The binder, an antibody Fv, covers a largely helical face of cytochrome c, where exposed hydrophobic side chains lie among charged residues and neighbouring loops. All structures and binding outcomes here come from computation, and none has been measured.

Target sequence: MLAIAVALSLGAGGRTPAAPSPRDRALLERGRMLVAYGSCNDCHTPGWRESDAFPAARWMTGTAIGFRGPWGTIYPTNVRLRFQQSTESDWLHEIATRAGHPPMKWTDLRALGLDDRRAIYRFIRSLGPAGAPAPRDVPPGREPATPYYDVNPQPAG

Starting design: VH: QVQLQESGPGLVKPSETLSVTCTVSGGSISSSYVAWGWIRQPPGKGLEWIGSIFGGEFTAYNPSLKSRVTISVDTSKNQFSLKLSSVTAADTAVYYCARRGYRTDTGDIYFIPRGFEHWGQGTLVTVSS VL: DIQMTQSPSTLSASVGDSVTITCRASQSVSYKLAWYQQKPGKAPKLLIYKASSLQSGVPSRFSGSGSGTEFTLTISSLQPDDFATYYCQQYSGFLATFGQGTKLEIK

Here is the predicted structure of the unmutated complex.
Amino acid sequence: MLAIAVALSLGAGGRTPAAPSPRDRALLERGRMLVAYGSCNDCHTPGWRESDAFPAARWMTGTAIGFRGPWGTIYPTNVRLRFQQSTESDWLHEIATRAGHPPMKWTDLRALGLDDRRAIYRFIRSLGPAGAPAPRDVPPGREPATPYYDVNPQPAG
Amino acid sequence: QVQLQESGPGLVKPSETLSVTCTVSGGSISSSYVAWGWIRQPPGKGLEWIGSIFGGEFTAYNPSLKSRVTISVDTSKNQFSLKLSSVTAADTAVYYCARRGYRTDTGDIYFIPRGFEHWGQGTLVTVSS
Amino acid sequence: DIQMTQSPSTLSASVGDSVTITCRASQSVSYKLAWYQQKPGKAPKLLIYKASSLQSGVPSRFSGSGSGTEFTLTISSLQPDDFATYYCQQYSGFLATFGQGTKLEIK
């Protein structure tokens, strides 16, 4: 008798996973717009600076061209790979706390509301993994093995 | 053709809230691929970006004004509005609304970054006792 | 915050001259730089976007160049209609910043 009741419960409760809600779909579109508006592709999408007419499926895989300044040489990360290995909460925390270096604009991200920060994560996560990891950052005083843009020192004040 | 028209109070007393409205015609305020901005210009001075509302939903504000600024949308009237609280004489300016588009017309959505290509004529708001 | 500094603040020139206005960003704005023309009592008019792309209807004597932190607007063969104030504006993130302006006056 218990086995029949359990089987009927499981059968009656056997739903397909819920389709994304209208809110979930709207959040993905919002994330796509934020990535575009925030100019994230300028640095994080290979070839973007030469042509900005790429489909979203090609976005945000990072680049192997560095940005060299007083802090050393930093590389735009492959955010699609990073987001496969980190959570939305990790992303929200990183935005809230990370100082970073130019040209990455962490302060611009902090100007966004919380739902907007979530939308960026969910959109990039929805693209799935692609590409290879970006090169590791190079400390100050070491010559990078890759091409790089030379970032001018900022004038005082 | 998209057209923008500002309407505002002309005169606002110090410490009150300045409110300006932009009426949009020839296009929808709700378009997902448009940013609607507020820019001001004190008499004889340069342009200052106040804030933008993107896709009719999310906002970004000039950090120097953020604590006093709200931008909102009324889709039924195809309008977006600026409220600036606690005004002083320094807020006397011509207030412009403007539109920035960023997609192709092909139906495949590629971001083509642009500046503000459509502007209203501006409305002067004076803050004076 | 990204600050935009234009130079010169005022520029005098004659019809037929070529002039260059520069705009410097306090940090890289990539190629997300626009130029506007403004005449007294009128709204600004977009001239250039993406640092070097000419807006539809703008004469080809206007050109822009640069990337990163340093940008120029060049106006070749000045016409009487070109005497106005010019502004650069960065839009490389969610925030926007205008330069302080360059007034181009007739000599």

HC and LC mark the binder's heavy and light chains, each numbered sequentially, and residues without a prefix belong to the target. At the start, the HC lies along the helix bearing Arg32, Met33 and Tyr37, while the LC reaches across to Ser39, Asp42, Lys105 and Asp108. Each variant is compared with the baseline, the best design so far.

## Variant 1: LC L95F

LC L95F, in CDR-L3, leaves the ranking essentially unchanged. Phenylalanine keeps the leucine's packing against Asp108 and reaches Ala111, but backbone hydrogen bonds to Asp108 disappear, as do HC contacts with Glu29 and Met33. Gains and losses may cancel, and leucine stays.

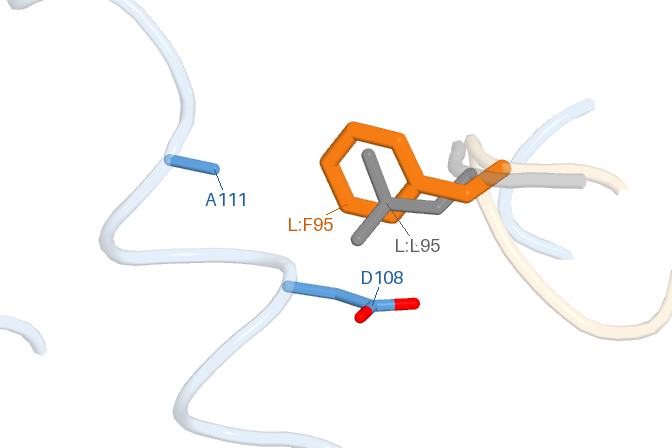
LC L95F is shown beside Asp108 and Ala111, with the old side chain gray, the new one orange and target residues blue. Throughout, dashed lines are the polar contacts of just the one model drawn; the text counts only contacts that most of the models share.

## Variant 2: LC G93P

LC G93P comes out behind in the prediction and is dropped. The glycine only grazes Tyr37, Gly38, Ser39 and Asp108, and the proline variant cannot be placed reliably. Proline restricts the backbone and adds bulk, either of which could disturb CDR-L3.

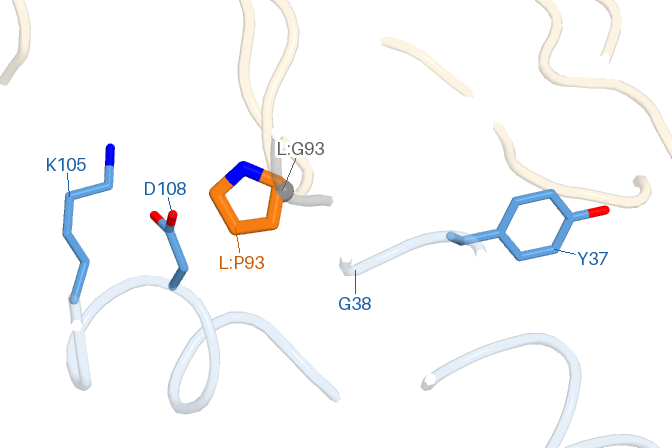
LC G93P is shown with Tyr37, Gly38, Lys105 and Asp108.

## Variant 3: HC F54V

HC F54V, in CDR-H2, ranks better and becomes the baseline. Valine packs against Tyr37, as phenylalanine did. Meanwhile, HC Arg100 gains a hydrogen bond to Tyr37 and HC Tyr33 loses one to Arg32. A smaller hydrophobic side chain may let the surrounding loops settle more closely around the target's tyrosine.

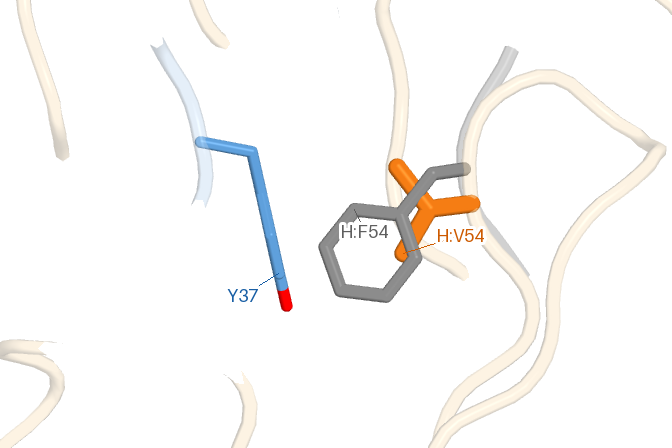
HC F54V is shown next to Tyr37.

## Variant 4: LC F94I

LC F94I is far inferior by the score. The CDR-L3 phenylalanine lies against Leu34, Tyr37, Gly38, Asp108 and Leu112, with a backbone hydrogen bond to Asp108. Isoleucine yields no dependable pose, perhaps because a short, branched side chain cannot span this site. Phenylalanine is retained.

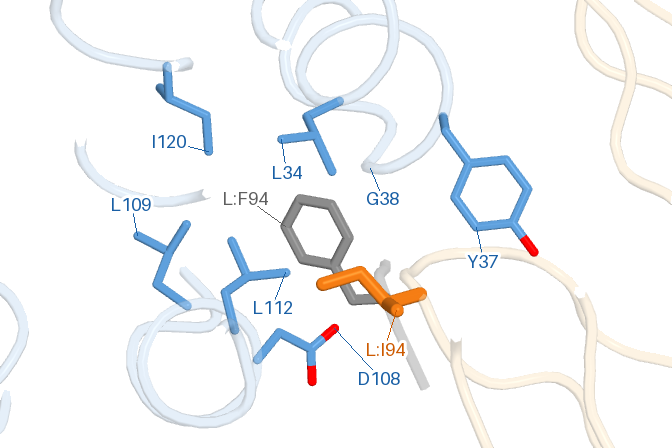
LC F94I is shown among Leu34, Tyr37, Gly38, Asp108 and Leu112.

## Variant 5: HC S32G

With HC S32G, the prediction holds level. Serine and glycine alike merely brush Met33, so this CDR-H1 side chain seems to contribute little. The baseline stands.

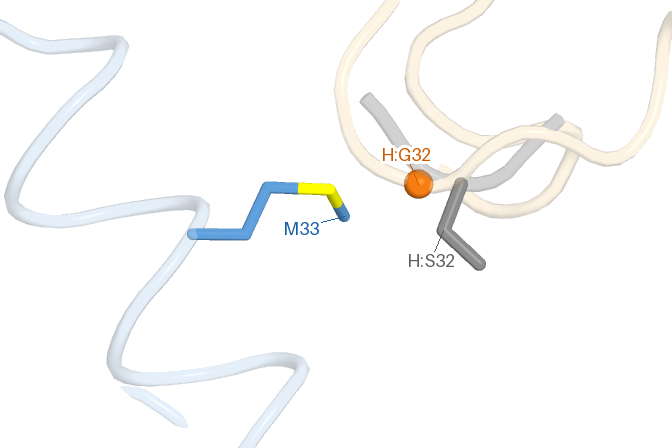
HC S32G is shown near Met33.

## Variant 6: HC V54T

HC V54T is predicted to destabilize the complex greatly. Valine rests against Tyr37, whereas the threonine variant has no trustworthy placement. The side chains are similar in shape, but threonine swaps a methyl for a hydroxyl, which is costly to bury without a partner. Since phenylalanine also packs here, the position appears to need a nonpolar group, and valine remains.

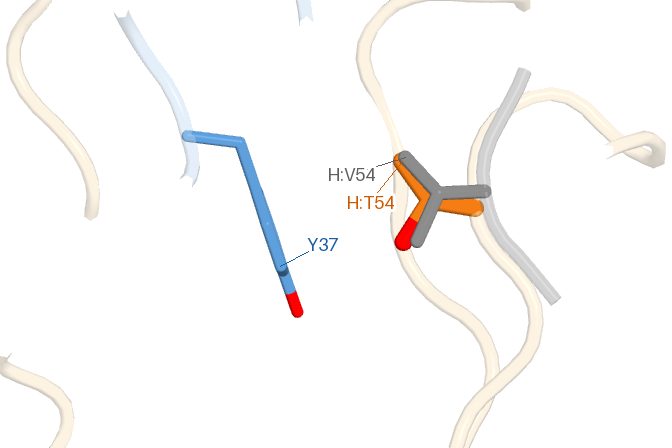
HC V54T is shown beside Tyr37.

## Variant 7: LC F94L

LC F94L ranks much worse and is discarded. The ring's packing across Leu34, Tyr37 and Leu112 gives way to an uncertain pose. Leucine branches farther from the backbone than isoleucine yet also falls far behind, suggesting that hydrophobicity alone cannot replace a broad, flat ring.

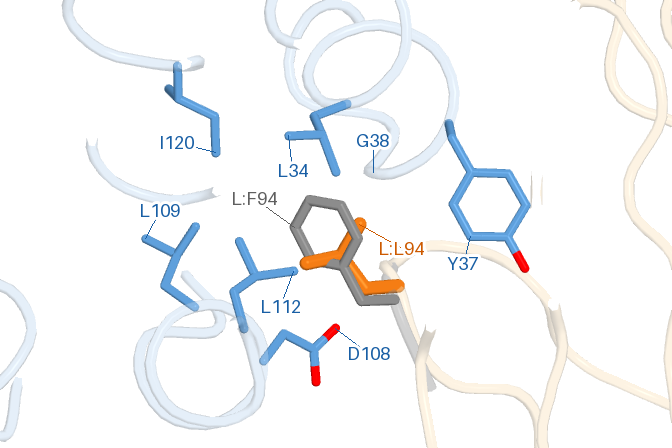
LC F94L is shown with Leu34, Tyr37, Gly38, Asp108 and Leu112.

## Variant 8: LC F94N

LC F94N is expected to reduce affinity sharply. Again the model finds no convincing arrangement. Asparagine removes the ring and offers a polar amide to the leucines that flanked it. These substitutions together point to a need for aromatic size and shape, so LC Phe94 stays.

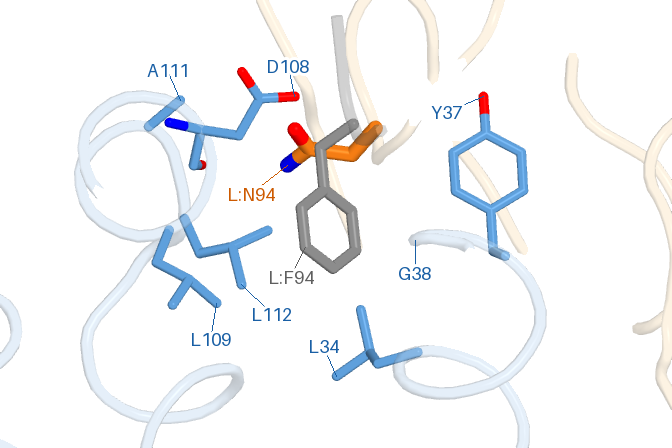
LC F94N, laid onto the earlier design's pose, is shown with Leu34, Tyr37, Gly38, Asp108 and Leu112.

## Variant 9: LC S92L

LC S92L, in CDR-L3, comes out about even. Serine makes a backbone hydrogen bond to Ser39, while leucine packs against Ser39 and Lys105 and forms a backbone bond to Lys105. LC Gly93 takes over the bond to Ser39, and LC Ser28 reaches Val151. The contacts do not explain why this brings no gain, and the mutation is not kept.

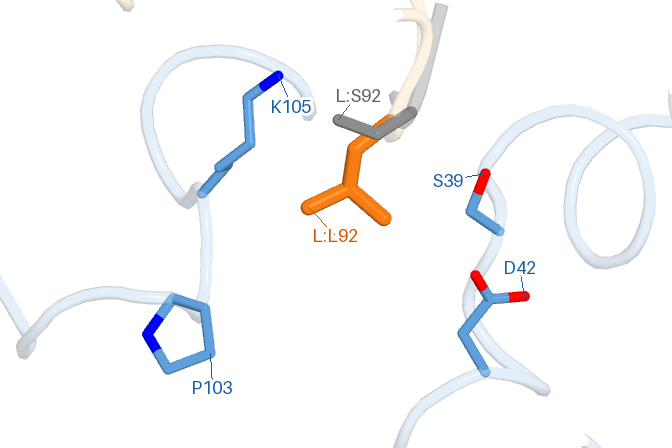
LC S92L is shown with Ser39, Asp42, Pro103 and Lys105.

## Variant 10: LC K32V

LC K32V, in CDR-L1, is inferior by the score. Lysine forms a salt bridge with Asp42 and a hydrogen bond with Ser39, but the short, uncharged valine hardly reaches either. New contacts from HC Val54 to Met33 and LC Ser92 to Lys105 apparently cannot make up for the lost charge pair. Lysine stays.

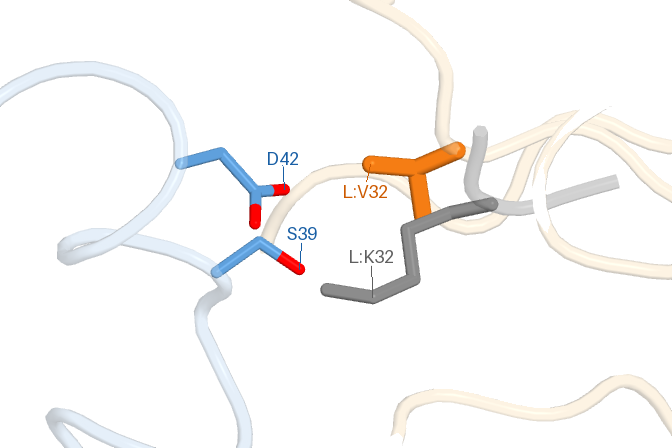
LC K32V is shown near Ser39 and Asp42.

## Variant 11: LC G93D

LC G93D falls far behind in the prediction, and its pose is unresolved. Aspartate would put a negative charge where glycine skims Gly38 and Asp108. Repulsion is plausible, but uncharged proline also ranks worse, so limited room or backbone shape may be the shared cause. Glycine is kept.

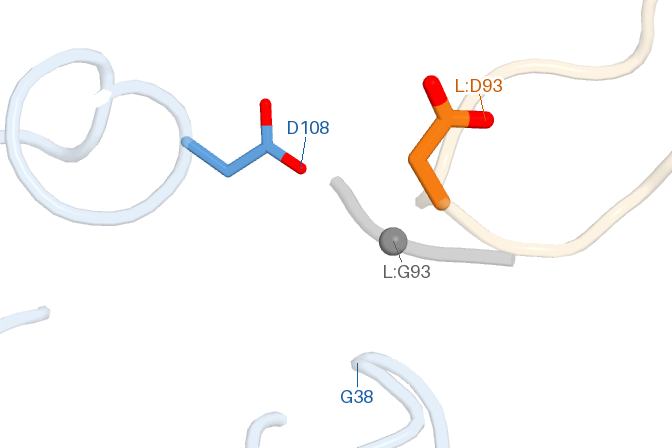
LC G93D is shown with Gly38 and Asp108.

## Variant 12: LC S92F

LC S92F is expected to enhance affinity and joins HC F54V in the baseline. Phenylalanine packs against Ser39, Asp42 and Lys105. Its backbone bonds to Lys105, and the serine's former bond to Ser39 passes to LC Gly93. Leucine produces the same bond rearrangement without a gain, so the advantage probably comes from the ring's wider coverage.

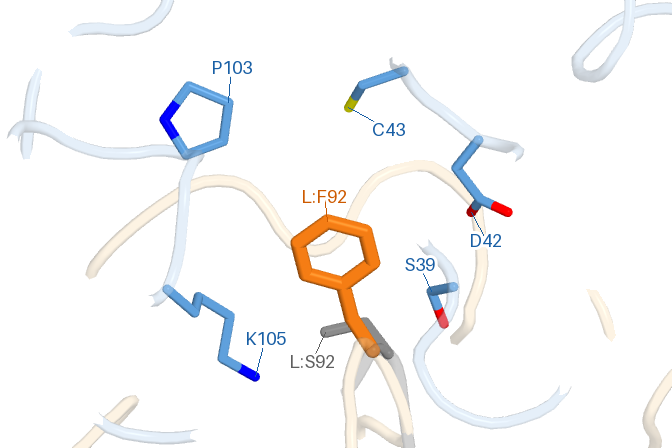
LC S92F is shown with Ser39, Asp42, Cys43, Pro103 and Lys105.

## Variant 13: HC E57L

HC E57L, in CDR-H2, makes no appreciable difference to the ranking. Glutamate is only just within reach of Arg30, whereas leucine packs against Arg30 and Met33 and adds a backbone hydrogen bond to Arg30. Losing a negative charge near arginine might offset these additions. The baseline is unchanged.

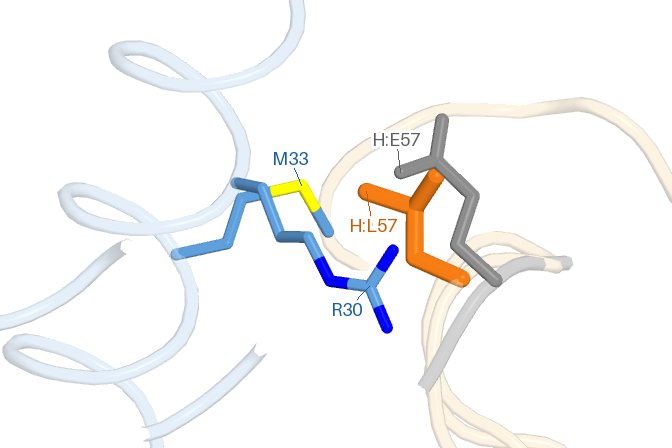
HC E57L is shown beside Arg30 and Met33.

## Variant 14: LC F92R

LC F92R ranks far worse, so phenylalanine remains. Its packing against Ser39, Asp42 and Lys105 is lost to a pose the model cannot settle. Although arginine could in principle pair with Asp42, it would bring positive charge close to Lys105 and LC Lys32. Serine, leucine and phenylalanine, all uncharged, fare much better here.

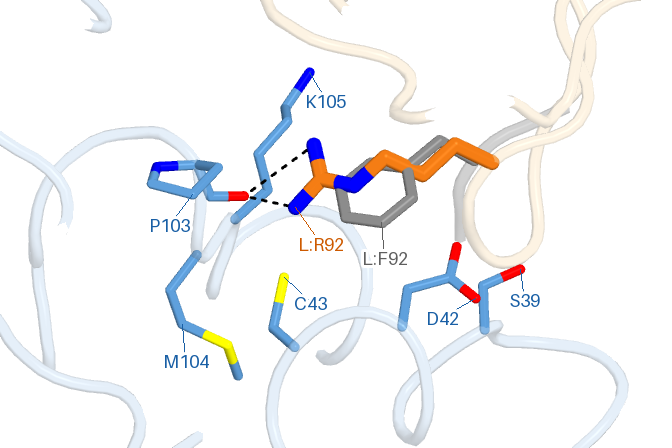
LC F92R is shown with Ser39, Asp42, Pro103 and Lys105.

## Variant 15: HC I109P

HC I109P, in CDR-H3, comes out ahead in the prediction and is carried forward. In the baseline, isoleucine makes a backbone hydrogen bond to Arg32, while proline has no consistent contact with the target. The contacts therefore do not account for the gain. Proline may stiffen this long loop in a favourable shape.

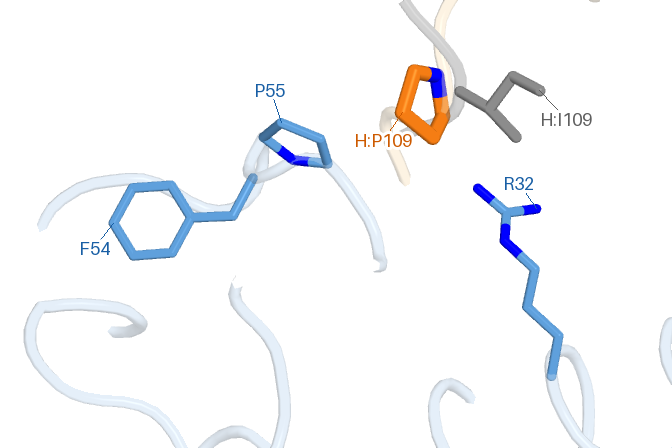
HC I109P is shown with Arg32, Phe54 and Pro55.

## Variant 16: LC S30N

For LC S30N, in CDR-L1, the predicted affinity is about the same. Serine packs against Asp42 and hydrogen-bonds to it, whereas asparagine only grazes Asp42, Cys43, Arg49 and Phe67. LC Phe92 also loses its packing on Asp42. These contacts seem dispensable, but nothing is gained, and serine stays.

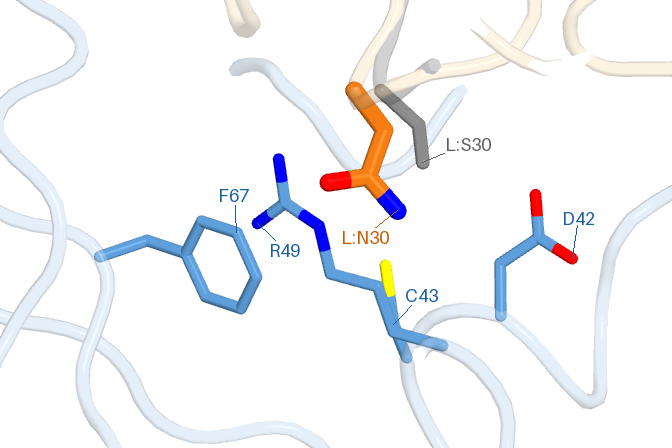
LC S30N is shown among Asp42, Cys43, Arg49 and Phe67.

## Variant 17: LC S30I

LC S30I is predicted to stabilize the complex and is adopted. Isoleucine gives up the serine's hydrogen bond but packs against Cys43 and Pro103 as well as Asp42. The gain comes even though LC Lys32 loses its bond to Ser39 and LC Phe92 its packing on Asp42. Nonpolar coverage of this patch appears to be worth more than serine or asparagine can offer.

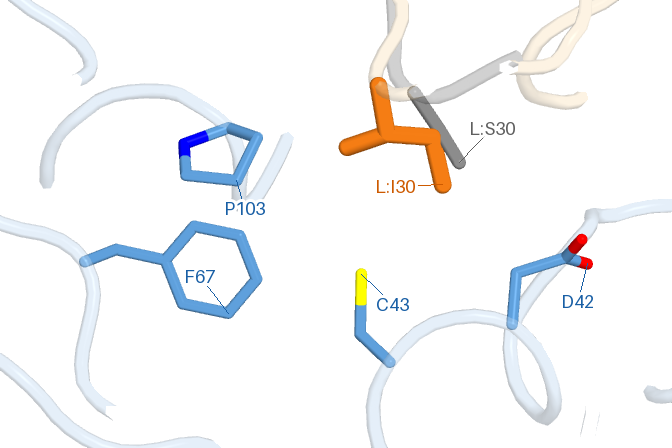
LC S30I is shown with Asp42, Cys43, Phe67 and Pro103.

## The resulting design

The best design overall carries HC F54V + HC I109P + LC S30I + LC S92F. It ranks far better than the start, and its interface is predicted with confidence.

Final sequence: VH: QVQLQESGPGLVKPSETLSVTCTVSGGSISSSYVAWGWIRQPPGKGLEWIGSIVGGEFTAYNPSLKSRVTISVDTSKNQFSLKLSSVTAADTAVYYCARRGYRTDTGDPYFIPRGFEHWGQGTLVTVSS VL: DIQMTQSPSTLSASVGDSVTITCRASQSVIYKLAWYQQKPGKAPKLLIYKASSLQSGVPSRFSGSGSGTEFTLTISSLQPDDFATYYCQQYFGFLATFGQGTKLEIK

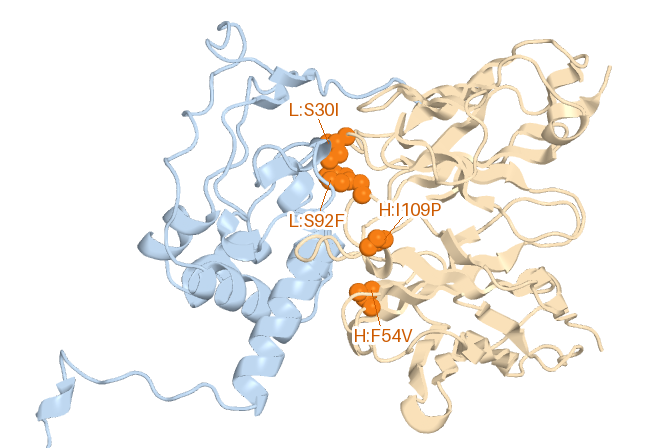
The final complex is shown with the target pale blue, the binder pale orange and the mutated side chains as orange spheres.

## What the target wants

The predictions favor hydrophobic packing around Tyr37. LC 94 needs its phenylalanine ring, which also covers Leu34 and Leu112, and HC 54 does best with compact, nonpolar valine. HC Phe58, HC Arg100 and HC Tyr102 complete this region in the final model, though their roles are untested by mutation.

Around Asp42, the predictions favor a lysine at LC 32 for the salt bridge, with isoleucine at LC 30 and phenylalanine at LC 92 covering the surface toward Pro103 and Lys105. They also prefer glycine at LC 93 and proline at HC 109, possibly for loop shape.

The changes they disfavor are an aliphatic or polar replacement at LC 94, a hydroxyl at HC 54, arginine at LC 92, proline or aspartate at LC 93, and loss of the lysine at LC 32. Added contacts alone, as with leucine at HC 57 or LC 92, do not ensure better predicted binding.